Biochemist: The target is a CZB domain-containing protein from Gammaproteobacteria.

Target sequence: MKIDHVLWKEAIYIHLLNNDDENCVNQHTECRLGKWYYQGEGRKFAGSEAFRRLEEPHKLVHQSGRLALAANMAGDQDAVVKYIQQMEQASVDVIKYIDALHN

Starting minibinder: MKKKKLTAEQLIRLLRLMYKVYKKNPNLSDTIAEVLAVIFVRYAAPIAAEEGGEESPESRPSAFRYIYRLLKKKDPEAAEFMDAVMEKFYRMFQ

Structure prediction before any mutation:
């Protein structure tokens, strides 16, 4: 699931460069990691603390990425930097908890 | 979906953005390096082709050096950041 998460972040950066709006980006429940988490094989980890802790930073990654795209459309480049910073900070936690499940 | 082509100027804009994020939070270097590695793998060869090289996996080192030279002229500190990312990228694929 880690590679799917990184590919999702890549798409945010590509959307920024193409000046695409936030409607190009799915919610955290609809990406490959989200489907794995709520509906898929991830459910076997439901008793794990790392699995439970994964949800909030994953949601924040998607929310921050969408806010960055919206800020770019508004021409607010300082806000773009702020929201990308938030996205990458939350991504540290997503990767940490995914690694905890696989180690 | 179809992979979009990036220009050298777009990649420089991205690197400068990511440097701004890194500068404020150096602890984010690993997550930033990971996504940049993916972007370089997927887009580096077309950039080399546009600058007169052949498009191939072997063109990626040329594209990296070309982007580095352009970035160094505009923003030497961001270029040093790009060097650090390259070192992390190399280690990730060992």
């Amino acid at each position: 699931m880690k590679i799917d998460h990184v590919l999702w972040k890549e798409a945010i950066y590509i959307h920024l460069l193409n000046n695409d709006d936030e409607n190009c980006v799915n919610q955290h429940t609809e990406c490959r990691l989200g489907k794995w988490y709520y509906q898929g094989e991830g459910r076997k980890f439901a008793g794990s603390e790392a699995f439970r802790r994964l949800e909030e930073p994953h949601k924040l990654v998607h929310q921050s990425g969408r806010l960055a795209l919206a800020a770019n459309m508004a021409g607010d480049q300082d806000a773009v930097v702020k929201y990308i910073q938030q996205m990458e900070q939350a991504s540290v936690d997503v990767i940490k908890y995914i690694d905890a499940l696989h180690n | 979906m179809k992979k979009k082509k990036l220009t050298a100027e777009q990649l420089i804009r991205l690197l400068r953005l990511m440097y701004k994020v890194y500068k404020k939070n150096p602890n984010l270097s690993d997550t930033i390096a990971e996504v940049l590695a993916v972007i370089f793998v997927r887009y580096a060869a077309p950039i080399a082709a546009e600058e007169g090289g052949e498009e191939s996996p072997e063109s990626r080192p040329s594209a990296f050096r070309y982007i580095y030279r352009l970035l160094k002229k505009k923003d030497p500190e961001a270029a040093e950041f790009m060097d650090a990312v390259m070192e992390k990228f190399y280690r990730m694929f060992q």

All structures and binding effects here are computed predictions, not laboratory measurements.

The first variant combines p.Glu34Leu and p.Arg42Ser. Binder Glu34 grazes target Val6 and Ile95, while binder Arg42 forms a salt bridge with target Glu10. True or false: this costs some binding.

Structural biologist: True, binding is predicted to fall. Leu34 rests against target Val6, but the salt bridge disappears, as does binder Tyr43's hydrogen bond to target Glu10. Serine, short and uncharged, is probably a poor partner for that carboxylate.

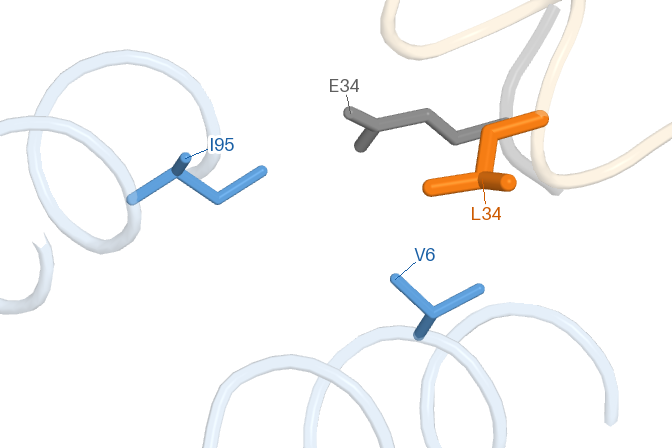
The p.Glu34Leu site near target Val6 and Ile95, with the old side chain gray, the new one orange and target residues blue. These views use one predicted model apiece and draw its polar contacts as dashes; the discussion ignores those that don't recur across predictions.

Biochemist: Assess whether p.Lys4Ser with p.Arg13Leu gains or loses affinity. The lysine brushes target Asn18, and the arginine lies against target Leu17.

Structural biologist: Likely neither; predicted affinity holds. Ser4 has no lasting contact and Leu13 only skims target Leu17, suggesting that neither original side chain is essential. The starting design remains the parent.

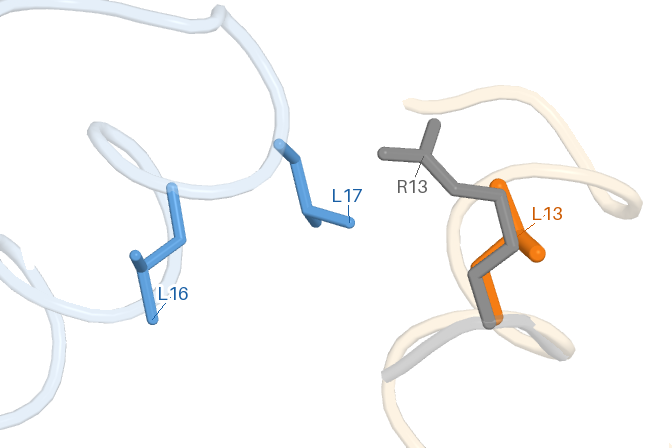
The p.Arg13Leu site with target Leu16 and Leu17.

Biochemist: Is p.Leu6Asp with p.Glu34Gly likely to hurt? Binder Leu6, in a loop, covers target Ile14 and Leu17; Glu34 sits in the second helix, just reaching the target.

Structural biologist: Yes, it likely hurts. Neither new residue keeps a steady contact, and binder Thr31 and Val35 lose some packing. Aspartate suits a hydrophobic patch poorly and glycine can destabilize a helix, so either could be responsible.

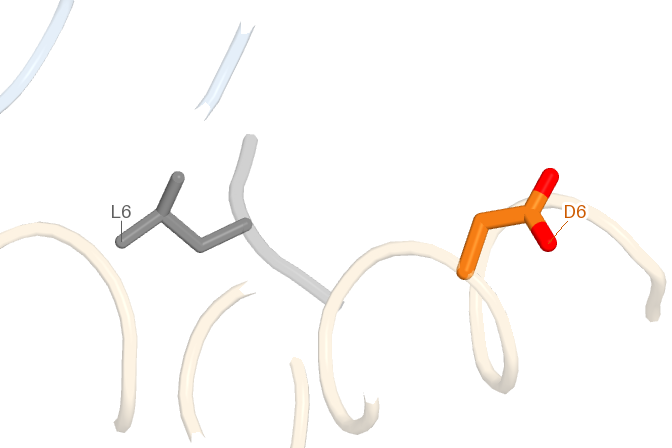
The p.Leu6Asp site, with the old binder laid onto the new pose and no target residue near enough to draw.

Biochemist: Tighter or looser after p.Leu6Ile and p.Arg13Ile? Both original residues touch target Leu17, and Leu6 also meets target Ile14.

Structural biologist: Neither, by prediction. Both isoleucines touch target Leu17, although the Ile14 contact fades. Keeping hydrocarbon against this patch seems sufficient.

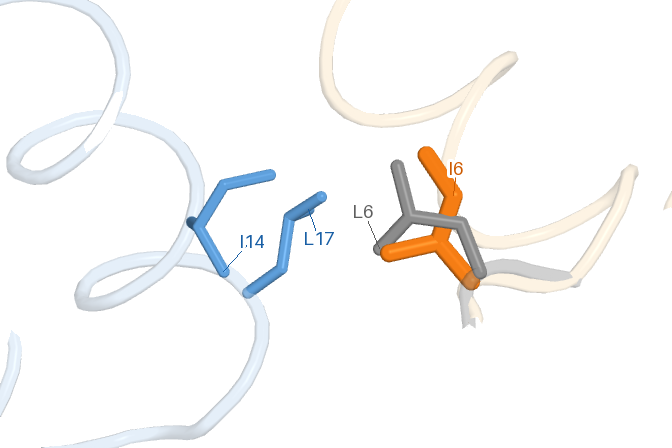
The p.Leu6Ile site with target Ile14 and Leu17.

Biochemist: Will p.Lys4Arg with p.Leu17Asp bind worse? Lys4 hardly reaches target Asn18, while the binder's own Leu17, in its first helix, leans on target Val81.

Structural biologist: Yes, worse in the model. Arg4 finds no stable partner. Asp17 stays against target Val81 and hydrogen-bonds to target Gln77, but binder Gln10 and Arg13 lose their packing against target Leu17. The new bond probably cannot repay placing a charge in hydrophobic surroundings.

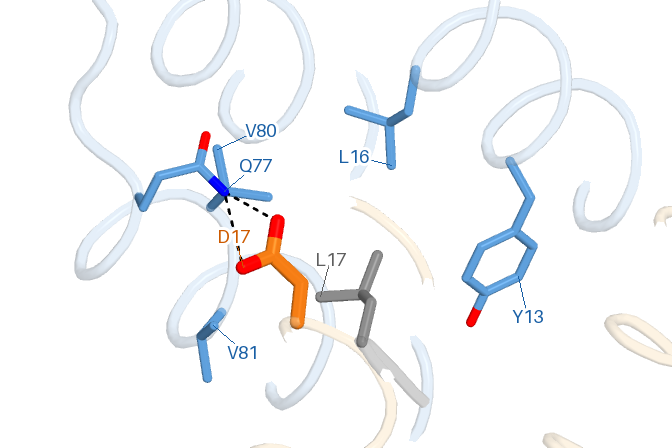
The p.Leu17Asp site with target Tyr13, Leu16, Gln77, Val80 and Val81.

Biochemist: True or false: p.Leu14Gln with p.Leu17Ile costs binding. Binder Leu14 contacts target Tyr13 and Leu17, and binder Leu17 contacts target Val81.

Structural biologist: True, a loss is predicted. Gln14 keeps the same neighbors, Ile17 shifts to target Val80, and binder Gln10 and Arg13 again slip off target Leu17. A polar amide may suit this greasy surface poorly, though isoleucine's shape could also matter.

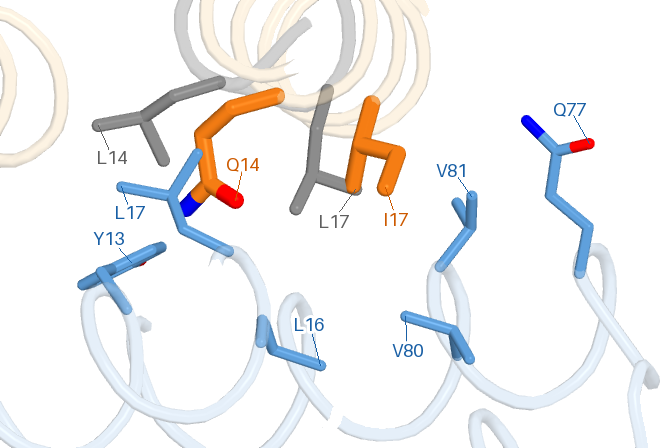
The p.Leu14Gln and p.Leu17Ile sites with target Tyr13, Leu16, Leu17, Gln77, Val80 and Val81.

Biochemist: Assess p.Val21Tyr with p.Val35Ala. Val21 nestles against target Ile84 and Gln85; Val35 against target Lys9, Glu10 and Tyr13.

Structural biologist: Likely a large loss of affinity. The variant has no reliable binding arrangement, so its contacts cannot be read. Tyrosine may crowd one site while alanine underfills the other.

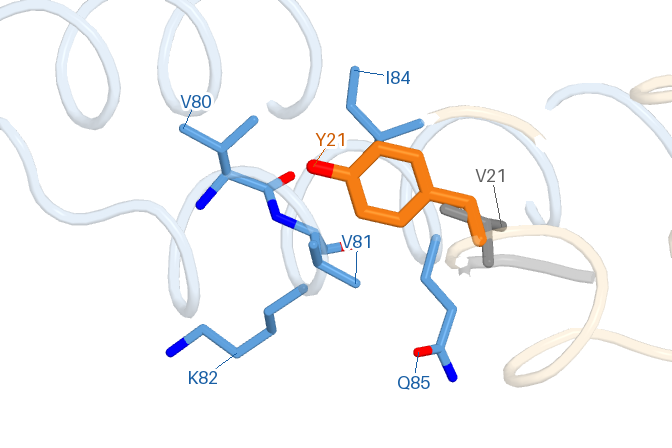
The p.Val21Tyr variant laid onto the parent's pose, with target Val80, Val81, Lys82, Ile84 and Gln85.

Biochemist: Would p.Arg13Glu with p.Asn25Ser hurt? Arg13 touches target Leu17, while Asn25, in a loop, touches target Gln85 and hydrogen-bonds to target Gln89.

Structural biologist: No, predicted binding stays about the same. Glu13 still touches target Leu17, so positive charge seems unnecessary there. Ser25 hydrogen-bonds to target Gln85, and binder Lys24 settles against target Val81 and Gln85, perhaps compensating for the lost bond.

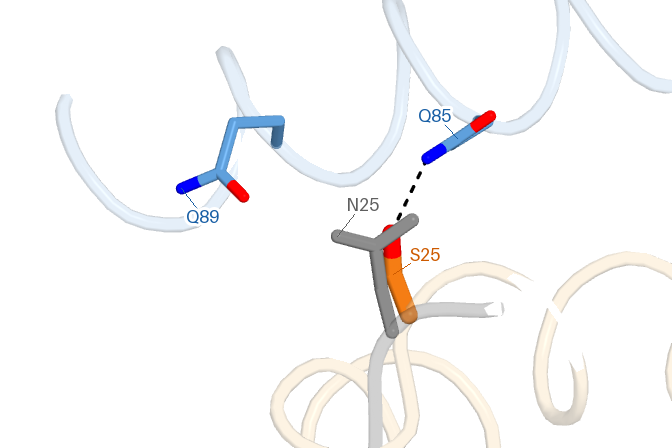
The p.Asn25Ser site with target Gln85 and Gln89.

Biochemist: Tighter or looser with p.Ile32Leu and p.Val38Ala? Ile32 just grazes target Glu88, and Val38 sits against target Val6 and Glu10.

Structural biologist: Predicted tighter, and this becomes the parent. Leu32 meets target Glu88 more fully, while Ala38 makes only light contact. Binder Ile39 gains target Tyr13, binder Arg42 gains target Leu7, and binder Tyr43 trades its hydrogen bond to target Glu10 for packing. Both new residues favor helices and may seat this one better, but their contributions cannot be separated.

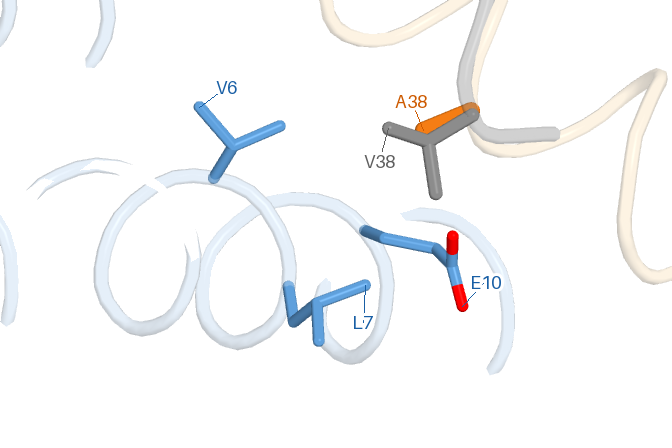
The p.Val38Ala site with target Val6, Leu7 and Glu10.

Biochemist: Does adding p.Val35Ala and p.Arg42Glu make binding worse? Val35 touches target Lys9, Glu10 and Tyr13; Arg42 touches target Leu7 and pairs with target Glu10.

Structural biologist: Yes, the prediction is worse. Ala35 retains only target Tyr13, and Glu42 puts a negative charge beside target Glu10. Lost packing and repulsion plausibly both contribute.

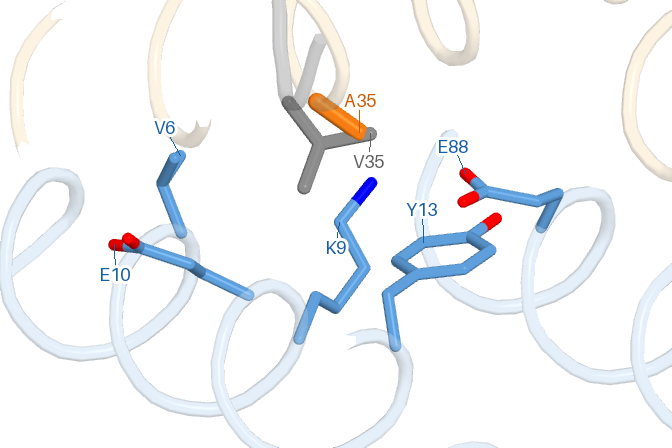
The p.Val35Ala site with target Val6, Lys9, Glu10, Tyr13 and Glu88.

Biochemist: True or false: p.Leu28Glu with p.Glu34Asp costs binding. Leu28 lies across target Glu88 and Gln89, and Glu34 now rests on target Val6.

Structural biologist: True, modelled binding weakens. Both positions keep their neighbors, and Glu28 even hydrogen-bonds to the backbone of target Gln89, but binder Asn25 loses its hold on target Gln85 and Gln89. An acid beside target Glu88 may be unwelcome, and aspartate is a poorer helix former than glutamate.

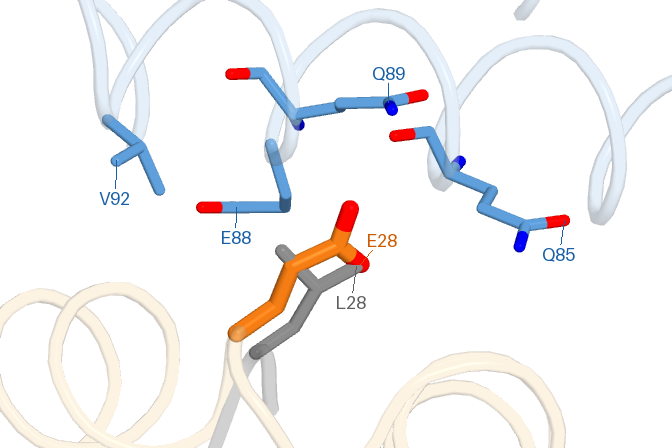
The p.Leu28Glu site with target Gln85, Glu88, Gln89 and Val92.

Biochemist: Assess p.Leu28Gln with p.Ile39Ser. Leu28 covers target Glu88 and Gln89, while Ile39 contacts target Glu10 and Tyr13.

Structural biologist: Predicted affinity drops sharply, and no dependable pose emerges. Both mutations make a hydrophobic contact residue polar, probably loosening the second helix at separate points.

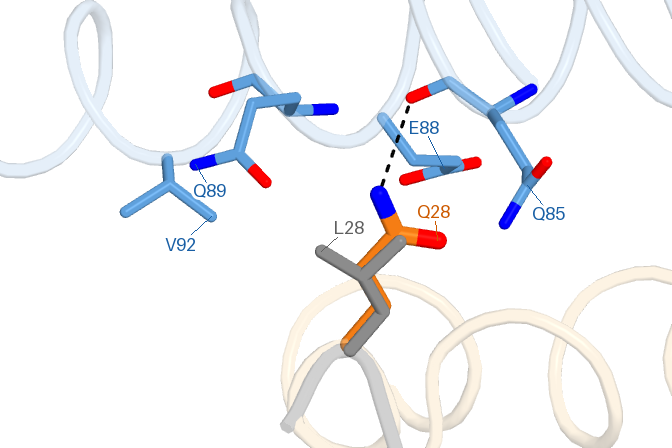
The p.Leu28Gln site with target Gln85, Glu88, Gln89 and Val92.

Biochemist: Is p.Gln10Asn with p.Val35Phe likely to hurt? Binder Gln10 touches target Leu17 and hydrogen-bonds to its backbone and to target Asn18. Val35 adjoins target Lys9, Glu10 and Tyr13.

Structural biologist: Yes, it is predicted to hurt greatly, leaving the binder's placement uncertain. Asparagine may be too short for those bonds, and phenylalanine too bulky for valine's space.

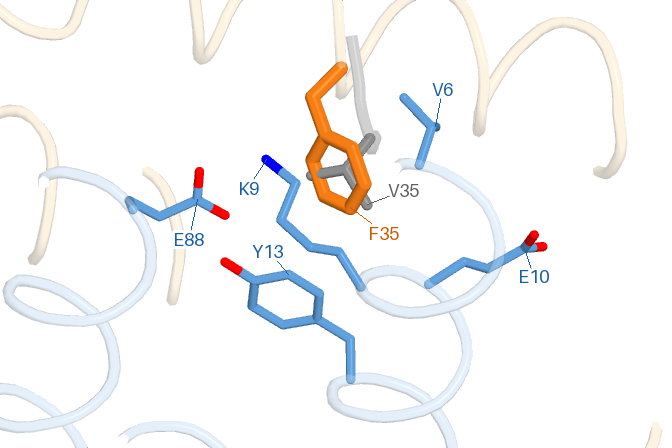
The p.Val35Phe site with target Val6, Lys9, Glu10, Tyr13 and Glu88.

Biochemist: Tighter or looser after p.Arg13Asn and p.Leu28Arg? In this parent, Arg13 hydrogen-bonds to the backbone of target Leu17; Leu28 meets target Glu88 and Gln89.

Structural biologist: Much looser, by prediction. Asn13 loses steady contact, and Arg28 moves to target Val92 without forming a salt bridge to target Glu88. Binder Ile39 also leaves target Tyr13. Since position 13 has tolerated other substitutions, I suspect losing Leu28 matters more, though that isn't isolated.

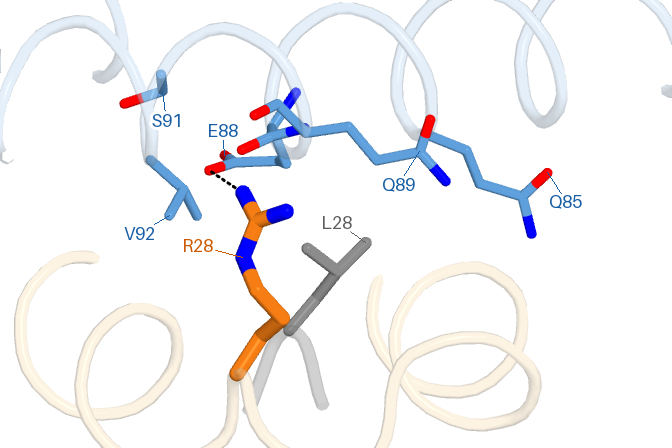
The p.Leu28Arg site with target Gln85, Glu88, Gln89, Ser91 and Val92.

Biochemist: Will p.Leu14Ile with p.Leu17Val bind worse? Both binder leucines touch target Tyr13; the first also meets target Leu17, the second target Val81.

Structural biologist: No, about equally in the model. Ile14 keeps its partners, and Val17 switches to target Ile84. This region apparently accepts some reshaping when both residues stay hydrophobic.

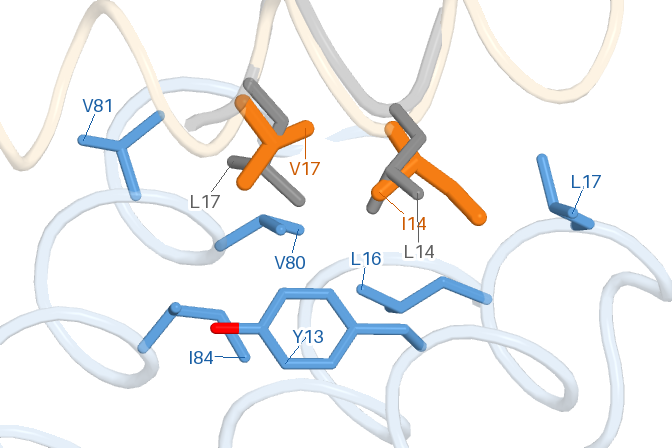
The p.Leu17Val and p.Leu14Ile sites with target Tyr13, Leu16, Leu17, Val80, Val81 and Ile84.

Biochemist: True or false: p.Leu6Ile with p.Arg60Ile costs binding. Leu6 covers target Ile14 and Leu17; Arg60, in the third helix, has no regular target contact.

Structural biologist: False; predicted binding improves, making this the parent. Ile6 merely brushes those residues, Ile60 stays off the target, and binder Arg42 and Tyr43 lose some packing. The contacts don't explain the gain. The earlier variant with p.Leu6Ile was neutral, hinting at an indirect effect from position 60, but its background differed.

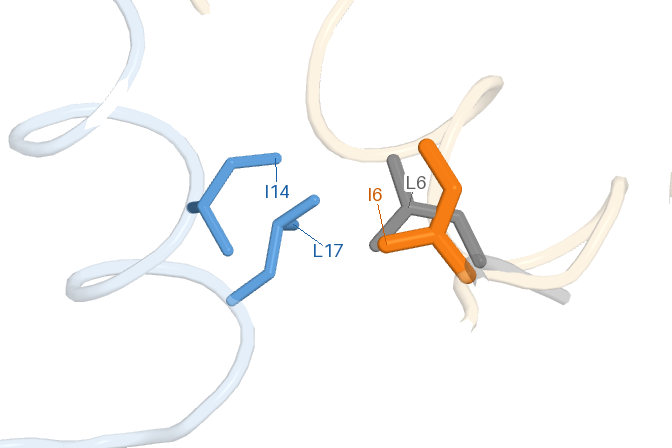
The p.Leu6Ile site beside target Ile14 and Leu17.

Biochemist: Assess p.Tyr19His with p.Glu51Lys. Neither original residue, in the first and second helices respectively, consistently touches the target.

Structural biologist: Likely to lose affinity. The replacements make no steady contact either, and binder Gln10 gains a hydrogen bond to the backbone of target Leu17. That leaves the loss unexplained; the binder's own folding or charge may be involved.

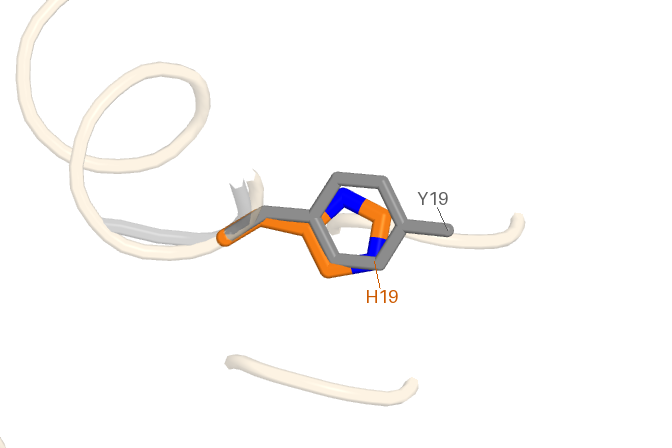
The p.Tyr19His site, with no target residue near enough to draw.

Biochemist: Would p.Met18Ile with p.Ala38Ser hurt? Met18 lies against target Tyr13, and Ala38 skims target Val6 and Glu10.

Structural biologist: Yes, the predicted loss is large. Ile18 still meets target Tyr13 and Ser38 grazes target Glu10, but binder Leu17 leaves target Tyr13, and binder Thr31 loses its hydrogen bond to target Glu88. Rigid, branched isoleucine may disturb the packing, or serine may weaken its helix.

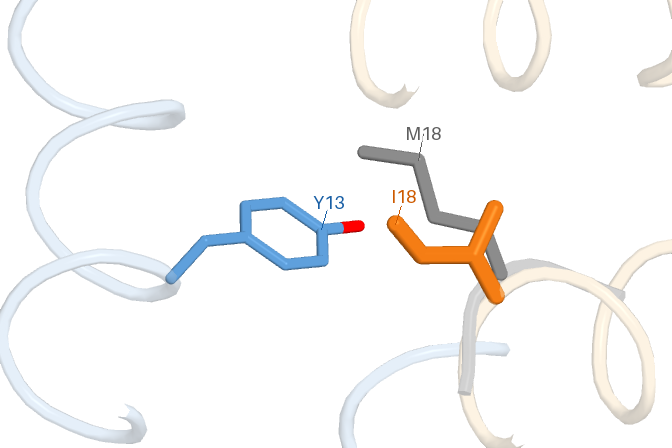
The p.Met18Ile site with target Tyr13.

Biochemist: Tighter or looser with p.Met1Asn and p.Val21Ile? Met1 brushes target His15, and Val21 sits against target Ile84 and Gln85.

Structural biologist: Neither, really, as predicted. Asn1 has no lasting contact, and Ile21 keeps valine's partners, suggesting room for a slightly larger aliphatic side chain. The parent stays.

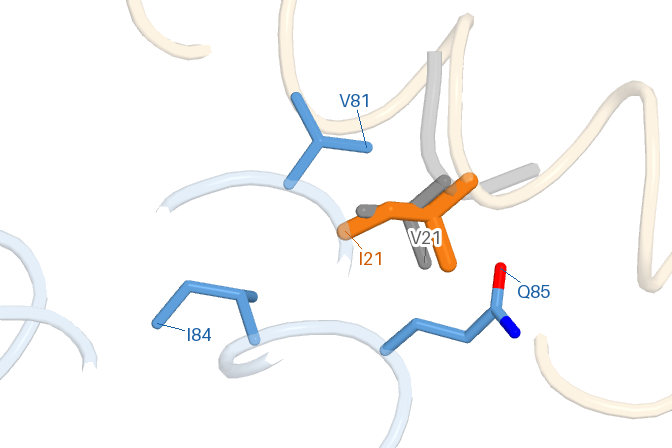
The p.Val21Ile site with target Val81, Ile84 and Gln85.

Biochemist: Which design is best overall?

Structural biologist: The one carrying p.Leu6Ile, p.Ile32Leu, p.Val38Ala and p.Arg60Ile. It is predicted to bind far better than the start, with a confidently modelled interface.

Its sequence: MKKKKITAEQLIRLLRLMYKVYKKNPNLSDTLAEVLAAIFVRYAAPIAAEEGGEESPESIPSAFRYIYRLLKKKDPEAAEFMDAVMEKFYRMFQ

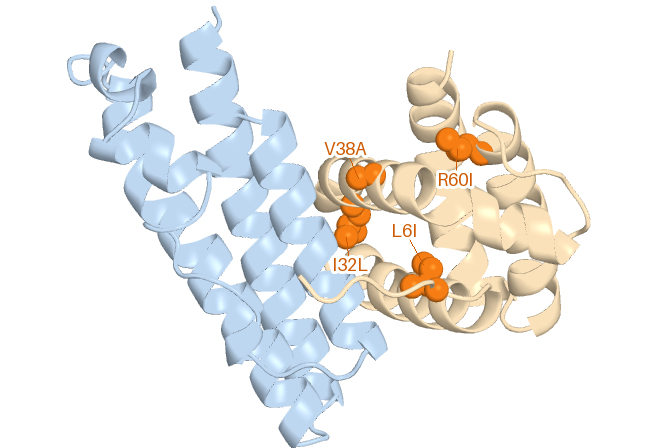
The final complex, with the target pale blue, the binder pale orange and side chains differing from the start as orange spheres.

Biochemist: What does this target want from a binder?

Structural biologist: The predictions favor snug hydrophobic contact from two binder helices, although paired mutations make each position's preference an inference. The first helix offers aliphatic residues at 14, 17 and 21, plus Met18, to target Tyr13, Leu17, Val81 and Ile84. The second places Leu28 and Leu32 against target Glu88, and Val35 and Ile39 against target Glu10 and Tyr13, with a small alanine at 38.

Among polar contacts, they favor keeping binder Arg42 paired with target Glu10, binder Thr31 hydrogen-bonded to target Glu88, and a small polar residue at 25 beside target Gln85. Binder positions 1, 4 and 13 look more forgiving.

The predictions argue against polar or charged replacements at binder positions 6, 14, 17, 28 and 39, aromatic bulk at 21 or 35, shrinking Val35, and an acid facing target Glu10.